Researcher: The target is dynein light chain from Pichia: MSSENINVKSTDLDDETKTHIVDILSSLYNEHKTQPSQLATAIKTKLDEELGSPWHVIVGKSFCSSISHEPKGFIYLYIENYAILCFKTA

The starting antibody Fv, with heavy (HC) and light (LC) chains each numbered sequentially, is: VH: QVQLVQSGAEVKKPGASVKVSCRASGYTSDKYILSWVRQAPGQGLEWMGWIIPLVDLKDYSQKLQGRVTMTTDTSTNTVYMELRTLQSDDTAVYYCARTEITPTMTLSEISFAVWGQGTTVTVSS VL: DVVMTQSPLSLPVTLGQPASISCRSSQSLVDGDGNTFLNWFQQGPGQSPRRLIYKASNRSSGVPDRFSGSGSGTDFTLKISRVEAEDVGVYYCMQTIEQPFTFGGGTKVEIK

Backbone model:
């Protein structure tokens, strides 16, 4: 079957980093998609390693339209009908 | 301990809008989800939506989509809920409710840990 | 939408006696991690709701240990081991497994 429909709603990551992180998040989603708490933990661990800590990760099904705050490191995307919000804190 | 303080009671005519504020005071984090819930007279509770002020991300109940807008003023730690095109069945007490954001969480973990005192909105001709 | 059904609608109780409130959901409230997303609130007369229980069985800070929550899947119970005068009010269950988040119709607890 084809890969999941991925829709990056908003991010302040540069294009090269965005592409890399989206691939990682897609892989983690496929591994953990039935276990959303494990998914959130795996994503945070990977973002902390790749982009420096500390990151916060919220996952879940959502209908939202979004507007992001700059300038703290941030990505918000859908994979299928799952929303994944990641944001870095100071 | 965080406390949520809401704006005062409002009386409106059908077709008008209302904007209710909810401000956090006390020791508080900027990492939270603020939800809105309403209760018509003598009735139960109805979820309206939530906002994450830090990143201005929000989701509204499908029933109210198109009529509700949630906004934030982070400088005053205040969230606003505006409900437009009011009808008599929008008469209710409107509550804000807060959930803290942990470093990892799911949206299902929204649990309304702290509630505001409520704001009575009366819509009558 | 997930339908939440509470029983009884009205529950007169005697001070010092136990009370039990039932909540049933139209679908499982358990996610793939095994967590159960059922919350309980109490609304005293003329007051805003307060959270008693989250994730089916976790008591909120400051809630007396006479309150306990149990259940899994679709059937849930809130128990008060010894009812006190301050326990009057309407009790609501709420599910957050999926949006829209939905509440039960409420159970009114009154002292007799």
């Amino acid at each position: 079957m084809s890969s999941e429909n991925i829709n990056v709603k908003s991010t302040d990551l540069d294009d090269e980093t965005k592409t890399h992180i989206v691939d990682i998040l897609s892989s983690l989603y496929n591994e953990h998609k039935t276990q959303p708490s494990q998914l959130a933990t795996a994503i945070k661990t990977k973002l902390d390693e790749e982009l420096g800590s500390p990151w916060h990760v919220i996952v879940g099904k959502s209908f939202c339209s979004s507007i992001s705050h700059e300038p703290k490191g941030f990505i918000y995307l859908y994979i299928e009908n799952y929303a994944i919000l990641c944001f870095k804190t100071a | 301990q965080v406390q949520l303080v809401q704006s005062g009671a409002e009386v409106k005519k059908p077709g008008a809008s209302v904007k209710v504020s909810c401000r956090a005071s006390g020791y508080t984090s900027d990492k939270y989800i603020l939800s809105w819930v309403r209760q018509a007279p003598g009735q139960g509770l109805e979820w309206m939506g939530w906002i994450i002020p830090l990143v201005d991300l929000k989701d509204y109940s499908q029933k109210l989509q198109g009529r509700v807008t949630m906004t934030t003023d982070t400088s005053t730690n205040t969230v606003y809920m505006e409900l437009r095109t009011l009808q008599s069945d929008d008469t209710a007490v409107y509550y804000c409710a807060r959930t803290e954001i942990t470093p990892t969480m799911t949206l299902s973990e929204i649990s309304f840990a702290v509630w505001g005192q409520g704001t009575t909105v009366t819509v009558s001709s | 939408d997930v339908v939440m059904t509470q029983s009884p609608l009205s529950l007169p109780v005697t001070l010092g006696q136990p009370a039990s409130i039932s909540c049933r959901s139209s679908q499982s409230l358990v996610d793939g991690d095994g967590n159960t997303f059922l919350n309980w609130f109490q609304q005293g007369p003329g007051q805003s709701p307060r959270r008693l229980i989250y994730k089916a069985s976790n008591r909120s800070s400051g809630v007396p240990d006479r309150f306990s929550g149990s259940g899994s899947g679709t059937d849930f119970t809130l128990k008060i081991s010894r009812v006190e005068a301050e326990d009057v009010g309407v009790y609501y269950c709420m599910q957050t497994i999926e949006q829209p988040f939905t509440f039960g119709g409420g159970t009114k607890v009154e002292i007799k």

Modeller: All structures and effects here come from computed predictions of the interface, not from measurements.

Researcher: What does the first trial, HC I52W+P53M, do?

Modeller: Predicted binding is reduced. HC I52 only grazes target I58 and L85, whereas tryptophan rests against both and reaches target F87. HC position 53 has no stable contact either way. Meanwhile HC K31 loses target H56 and T89, and HC V55 loses target F87, so the added bulk may displace neighbouring residues.

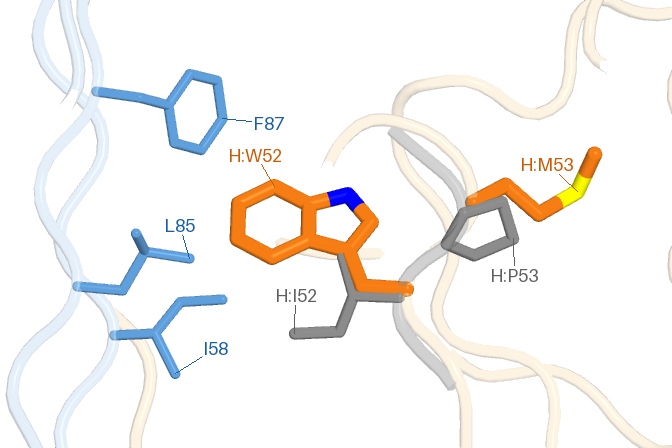
HC I52W+P53M beside target I58, L85 and F87, with old side chains gray, new ones orange and target residues blue. Throughout, dashed lines are the polar contacts of just the one model drawn; the discussion ignores those that don't recur across predictions.

Researcher: Back on the starting design, what about HC K31S + LC Q99Y?

Modeller: Predicted affinity is much lower. HC K31 originally lies against target H56 and T89, while LC Q99 brushes target K61, S62 and F63. The variant cannot be placed reliably on the target, so the contacts don't show which mutation is responsible.

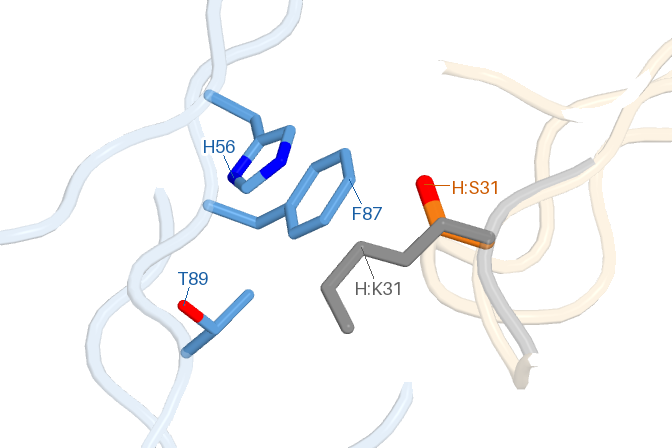
HC K31S, overlaid on the earlier design's pose, with target H56, F87 and T89.

Researcher: And HC L54I+L57S?

Modeller: Predicted binding is improved, and this becomes the baseline for further mutations. HC I54 keeps the leucine's hydrophobic contact with target F87. HC position 57 exchanges target Y76 and L85 for I67, and HC T106 loses target V59. A small polar serine may fit more easily beside that target loop, though neither mutation is tested alone.

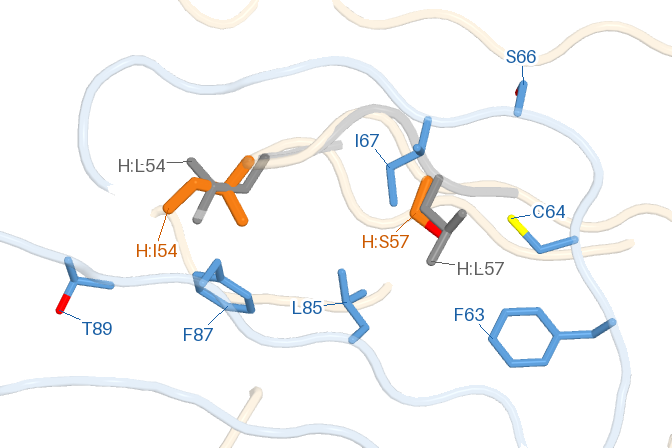
HC L54I+L57S near target I67, L85 and F87.

Researcher: How does HC V55F+D56G compare with that baseline?

Modeller: It is expected to reduce affinity sharply. HC F55 retains valine's contacts with target L85 and F87 and adds a backbone hydrogen bond to target S68. HC position 56 stays peripheral, but HC M105 loses target I58. Perhaps accommodating the ring shifts the antibody, costing packing elsewhere.

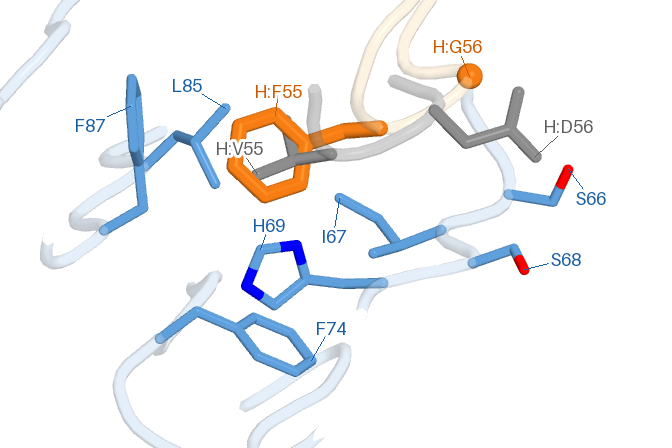
HC V55F+D56G with target S66, S68, L85 and F87.

Researcher: What happens with HC T106S + LC D31G?

Modeller: Predicted binding is greatly reduced. HC position 106 moves from target P36 to V59, and LC position 31 gives up its faint touch on P36. Nearby, LC D33 loses target Q35 and its hydrogen bonds to the backbone of target S37 and Q38. Together, the mutations seem to loosen the hold on the start of this target helix.

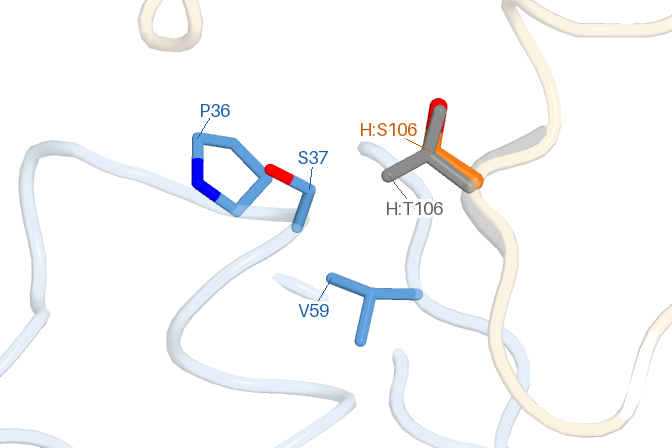
HC T106S beside target P36, S37 and V59.

Researcher: Suppose the pair is HC T106S + LC D33K.

Modeller: Again predicted affinity is far lower, and no dependable pose emerges. In the baseline, HC T106 meets target P36, while LC D33 hydrogen-bonds to target S37 and Q38. Aspartate suits the exposed backbone amides at a helix start, and lysine cannot accept those bonds. That is a plausible cause, but HC T106S may contribute too.

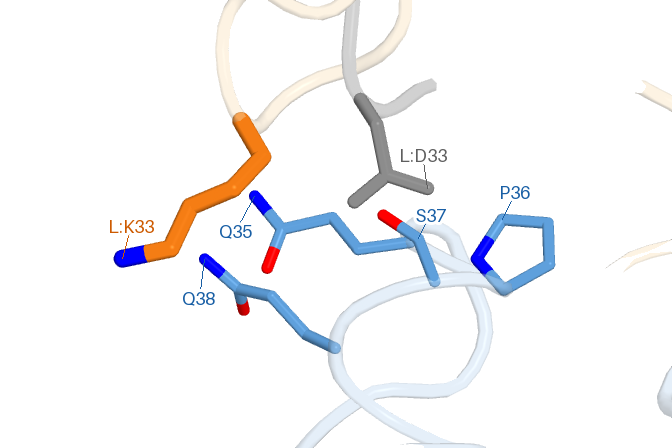
LC D33K with target Q35, P36, S37 and Q38.

Researcher: What does HC V55I+D59E give?

Modeller: Lower predicted affinity. HC I55 adds target P71 to valine's L85 and F87 contacts. HC position 59 leaves target C64 for S62 and F63, hydrogen-bonding to the F63 backbone, while LC D33 loses its bond to target Q38. Both side chains grow by a carbon, which may nudge the interface out of alignment.

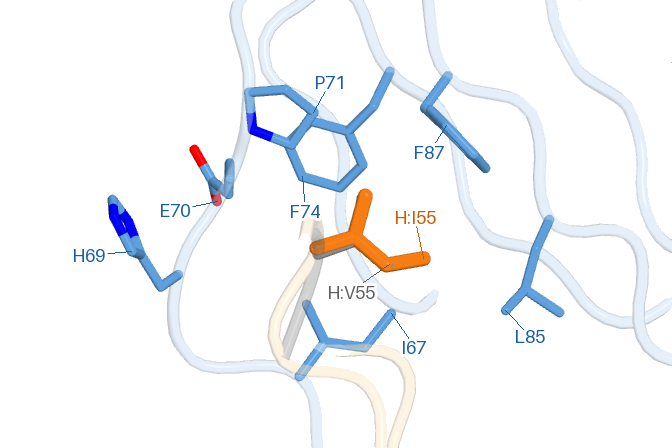
HC V55I among target P71, L85 and F87.

Researcher: How about HC I52Y+I101V?

Modeller: That pair is expected to reduce affinity greatly. Beforehand, HC I52 skims target I58 and L85, and HC I101 sits against target I58 and F87. The variant's placement is too uncertain to read contacts. Crowding by tyrosine or thinner hydrophobic packing by valine could each matter.

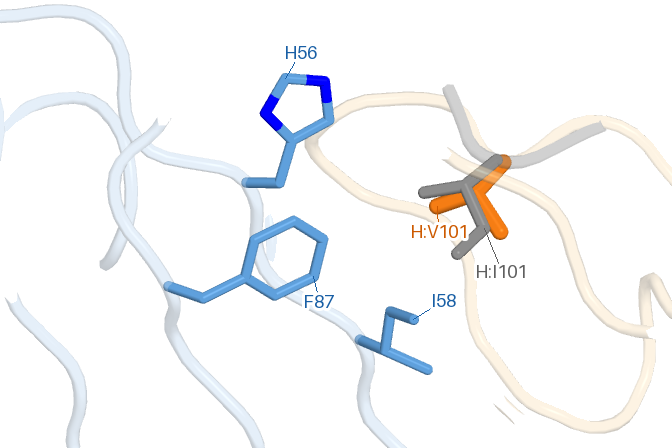
HC I101V, superimposed on the earlier design's pose, with target H56, I58 and F87.

Researcher: And HC D56G+M105F?

Modeller: Predicted affinity is higher, so both mutations join the baseline. Like methionine, HC F105 contacts target I58 and pairs its backbone with target V57 and V59. HC position 56 still only brushes target S66 through S68. HC T106 gains target S37, although HC V55 loses target L85 and LC D33 loses one hydrogen bond to S37. The stiffer ring may cover the hydrophobic strand better, but the contacts don't settle it. Since HC D56G is tolerated here, HC V55F looks the likelier problem in their earlier pairing.

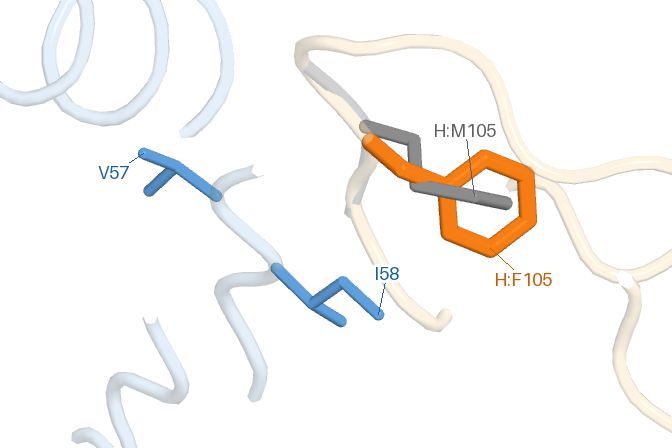
HC M105F beside target V57 and I58.

Researcher: From there, what does HC G56L+T104M do?

Modeller: It reduces predicted binding. HC L56 makes firmer contact with target S68 than glycine does, and HC M104 meets target A40, T41 and K44 just as threonine does. These contacts leave the decline unexplained; losing glycine's backbone freedom or threonine's strand-favouring branch are possibilities.

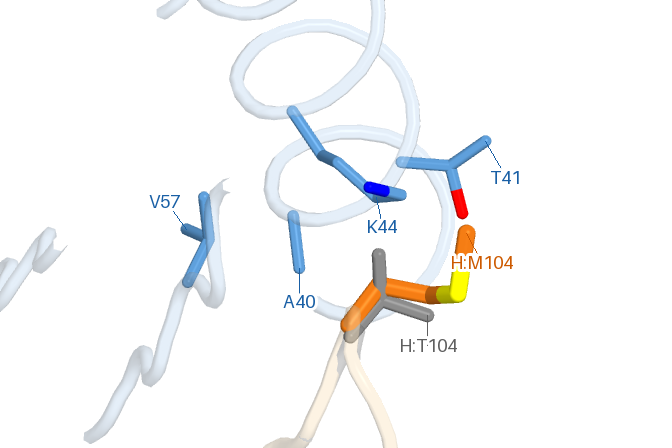
HC T104M with target A40, T41, K44 and V57.

Researcher: What is the result for HC K31P+I101T?

Modeller: Predicted affinity is lower. HC position 31 keeps target H56 and trades T89 for F87, while HC position 101 loses target I58. Elsewhere, HC I52 gains target I58, HC V55 gains target P71 and HC P103 hydrogen-bonds to target H56, but HC T104 loses target T41. A smaller, polar threonine probably suits the hydrophobic patch poorly, though the proline could also matter.

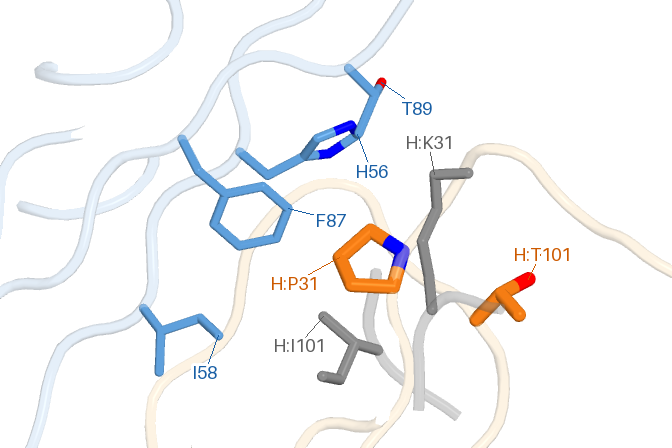
HC K31P+I101T near target H56, I58, F87 and T89.

Researcher: And with HC I52L+L107Y?

Modeller: Predicted binding is severely reduced, with no trustworthy arrangement of the complex. In the baseline, HC I52 is marginal, whereas HC L107 nestles against target I58, G60 and F63 and bonds to the backbone of target V59. Tyrosine may be too large there, although every trial changing HC I52 has also fared worse.

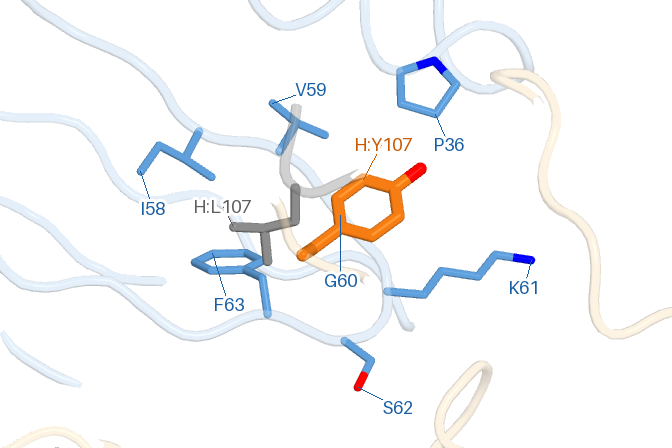
HC L107Y with target I58, V59, G60 and F63.

Researcher: What about HC K31L+T106V?

Modeller: This is expected to enhance affinity, and both mutations are carried forward. HC L31 keeps target H56 and reaches F87 in place of T89. HC V106 holds target P36 and S37 as threonine does, and HC V55 gains target P71. Leucine plausibly suits the aromatic surface, while valine keeps threonine's branched shape and offers the target proline a methyl instead of a hydroxyl. Their contributions cannot be separated.

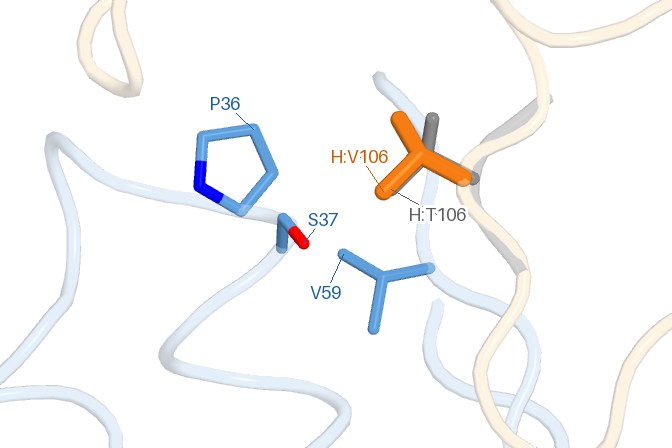
HC T106V beside target P36, S37 and V59.

Researcher: How does HC D59N+F105Y fare?

Modeller: Predicted affinity is much lower. HC N59 preserves aspartate's contacts with target F63 and C64. HC Y105 keeps the backbone bonds but loses target I58, as does HC I101, and HC V55 loses its backbone bond to target H69. The added hydroxyl may fit badly against a nonpolar surface, though removing aspartate's charge could contribute.

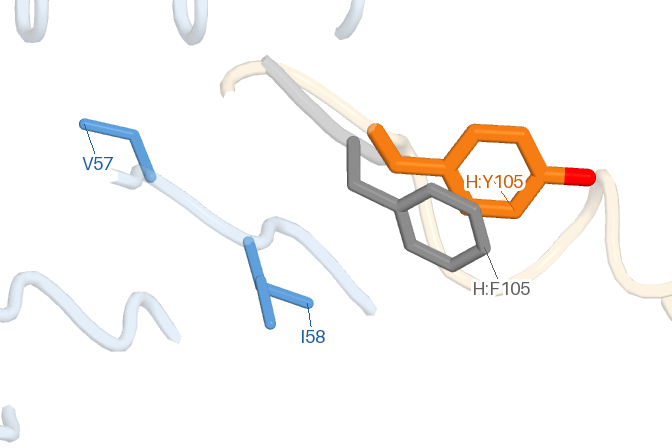
HC F105Y with target V57 and I58.

Researcher: And HC P103A+L107I?

Modeller: Predicted binding is essentially unchanged, so the baseline stays. HC A103 retains proline's contact with target K44 and backbone bond to target V57. HC I107 keeps the bond to target V59 while touching I58 and G60 instead of F63, and HC T104 loses target T41. Preserved backbone pairing may explain the tolerance.

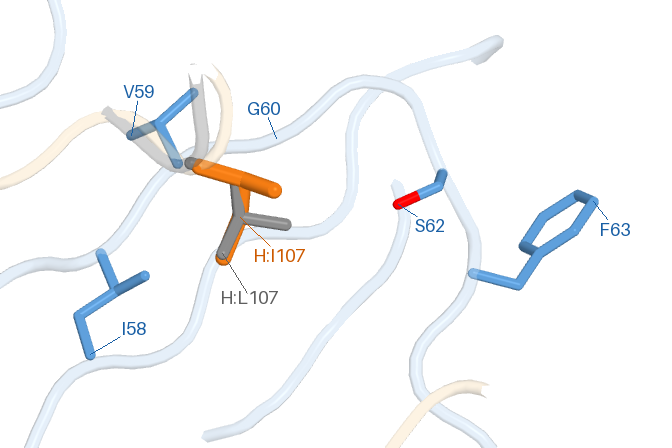
HC L107I among target I58, V59, G60 and F63.

Researcher: Which design comes out best overall?

Modeller: The one carrying HC K31L+L54I+D56G+L57S+M105F+T106V, with predicted binding greatly improved over the start and a confidently modelled interface. Its sequence is: VH: QVQLVQSGAEVKKPGASVKVSCRASGYTSDLYILSWVRQAPGQGLEWMGWIIPIVGSKDYSQKLQGRVTMTTDTSTNTVYMELRTLQSDDTAVYYCARTEITPTFVLSEISFAVWGQGTTVTVSS VL: DVVMTQSPLSLPVTLGQPASISCRSSQSLVDGDGNTFLNWFQQGPGQSPRRLIYKASNRSSGVPDRFSGSGSGTDFTLKISRVEAEDVGVYYCMQTIEQPFTFGGGTKVEIK

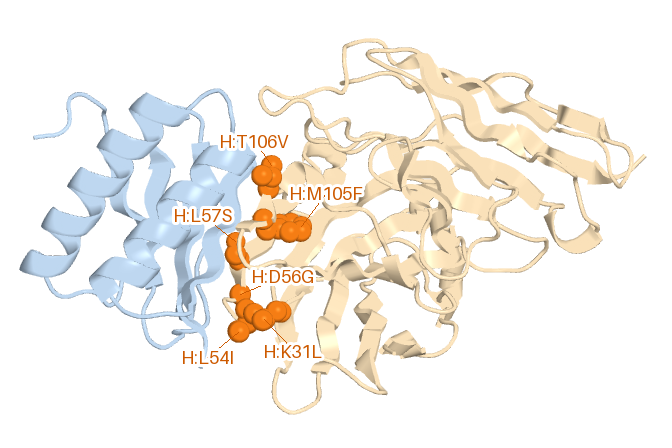
The whole final complex, with the target pale blue, the binder pale orange and side chains that differ from the start as orange spheres.

Researcher: So what does this target want from a binder?

Modeller: The predictions favour a loop that pairs with the target's strand, bonding the backbone of HC positions 103, 105 and 107 to target V57 and V59. Around it they favour nonpolar side chains: HC I101 and F105 on target I58, leucine or isoleucine at HC 107, and HC L31, I54 and V55 around target F87. Along the target helix, they favour the compact, branched HC T104 and V106, with LC D33 accepting hydrogen bonds at its start. HC G56 and S57 stay small, and HC D59 bonds to the backbone of target C64.

Because mutations come in pairs, individual preferences remain inferences. Still, the predictions argue against extra bulk at HC 52 and 55, tyrosine at HC 105 or 107, smaller residues at HC 101 or 106, and a positive charge at LC 33.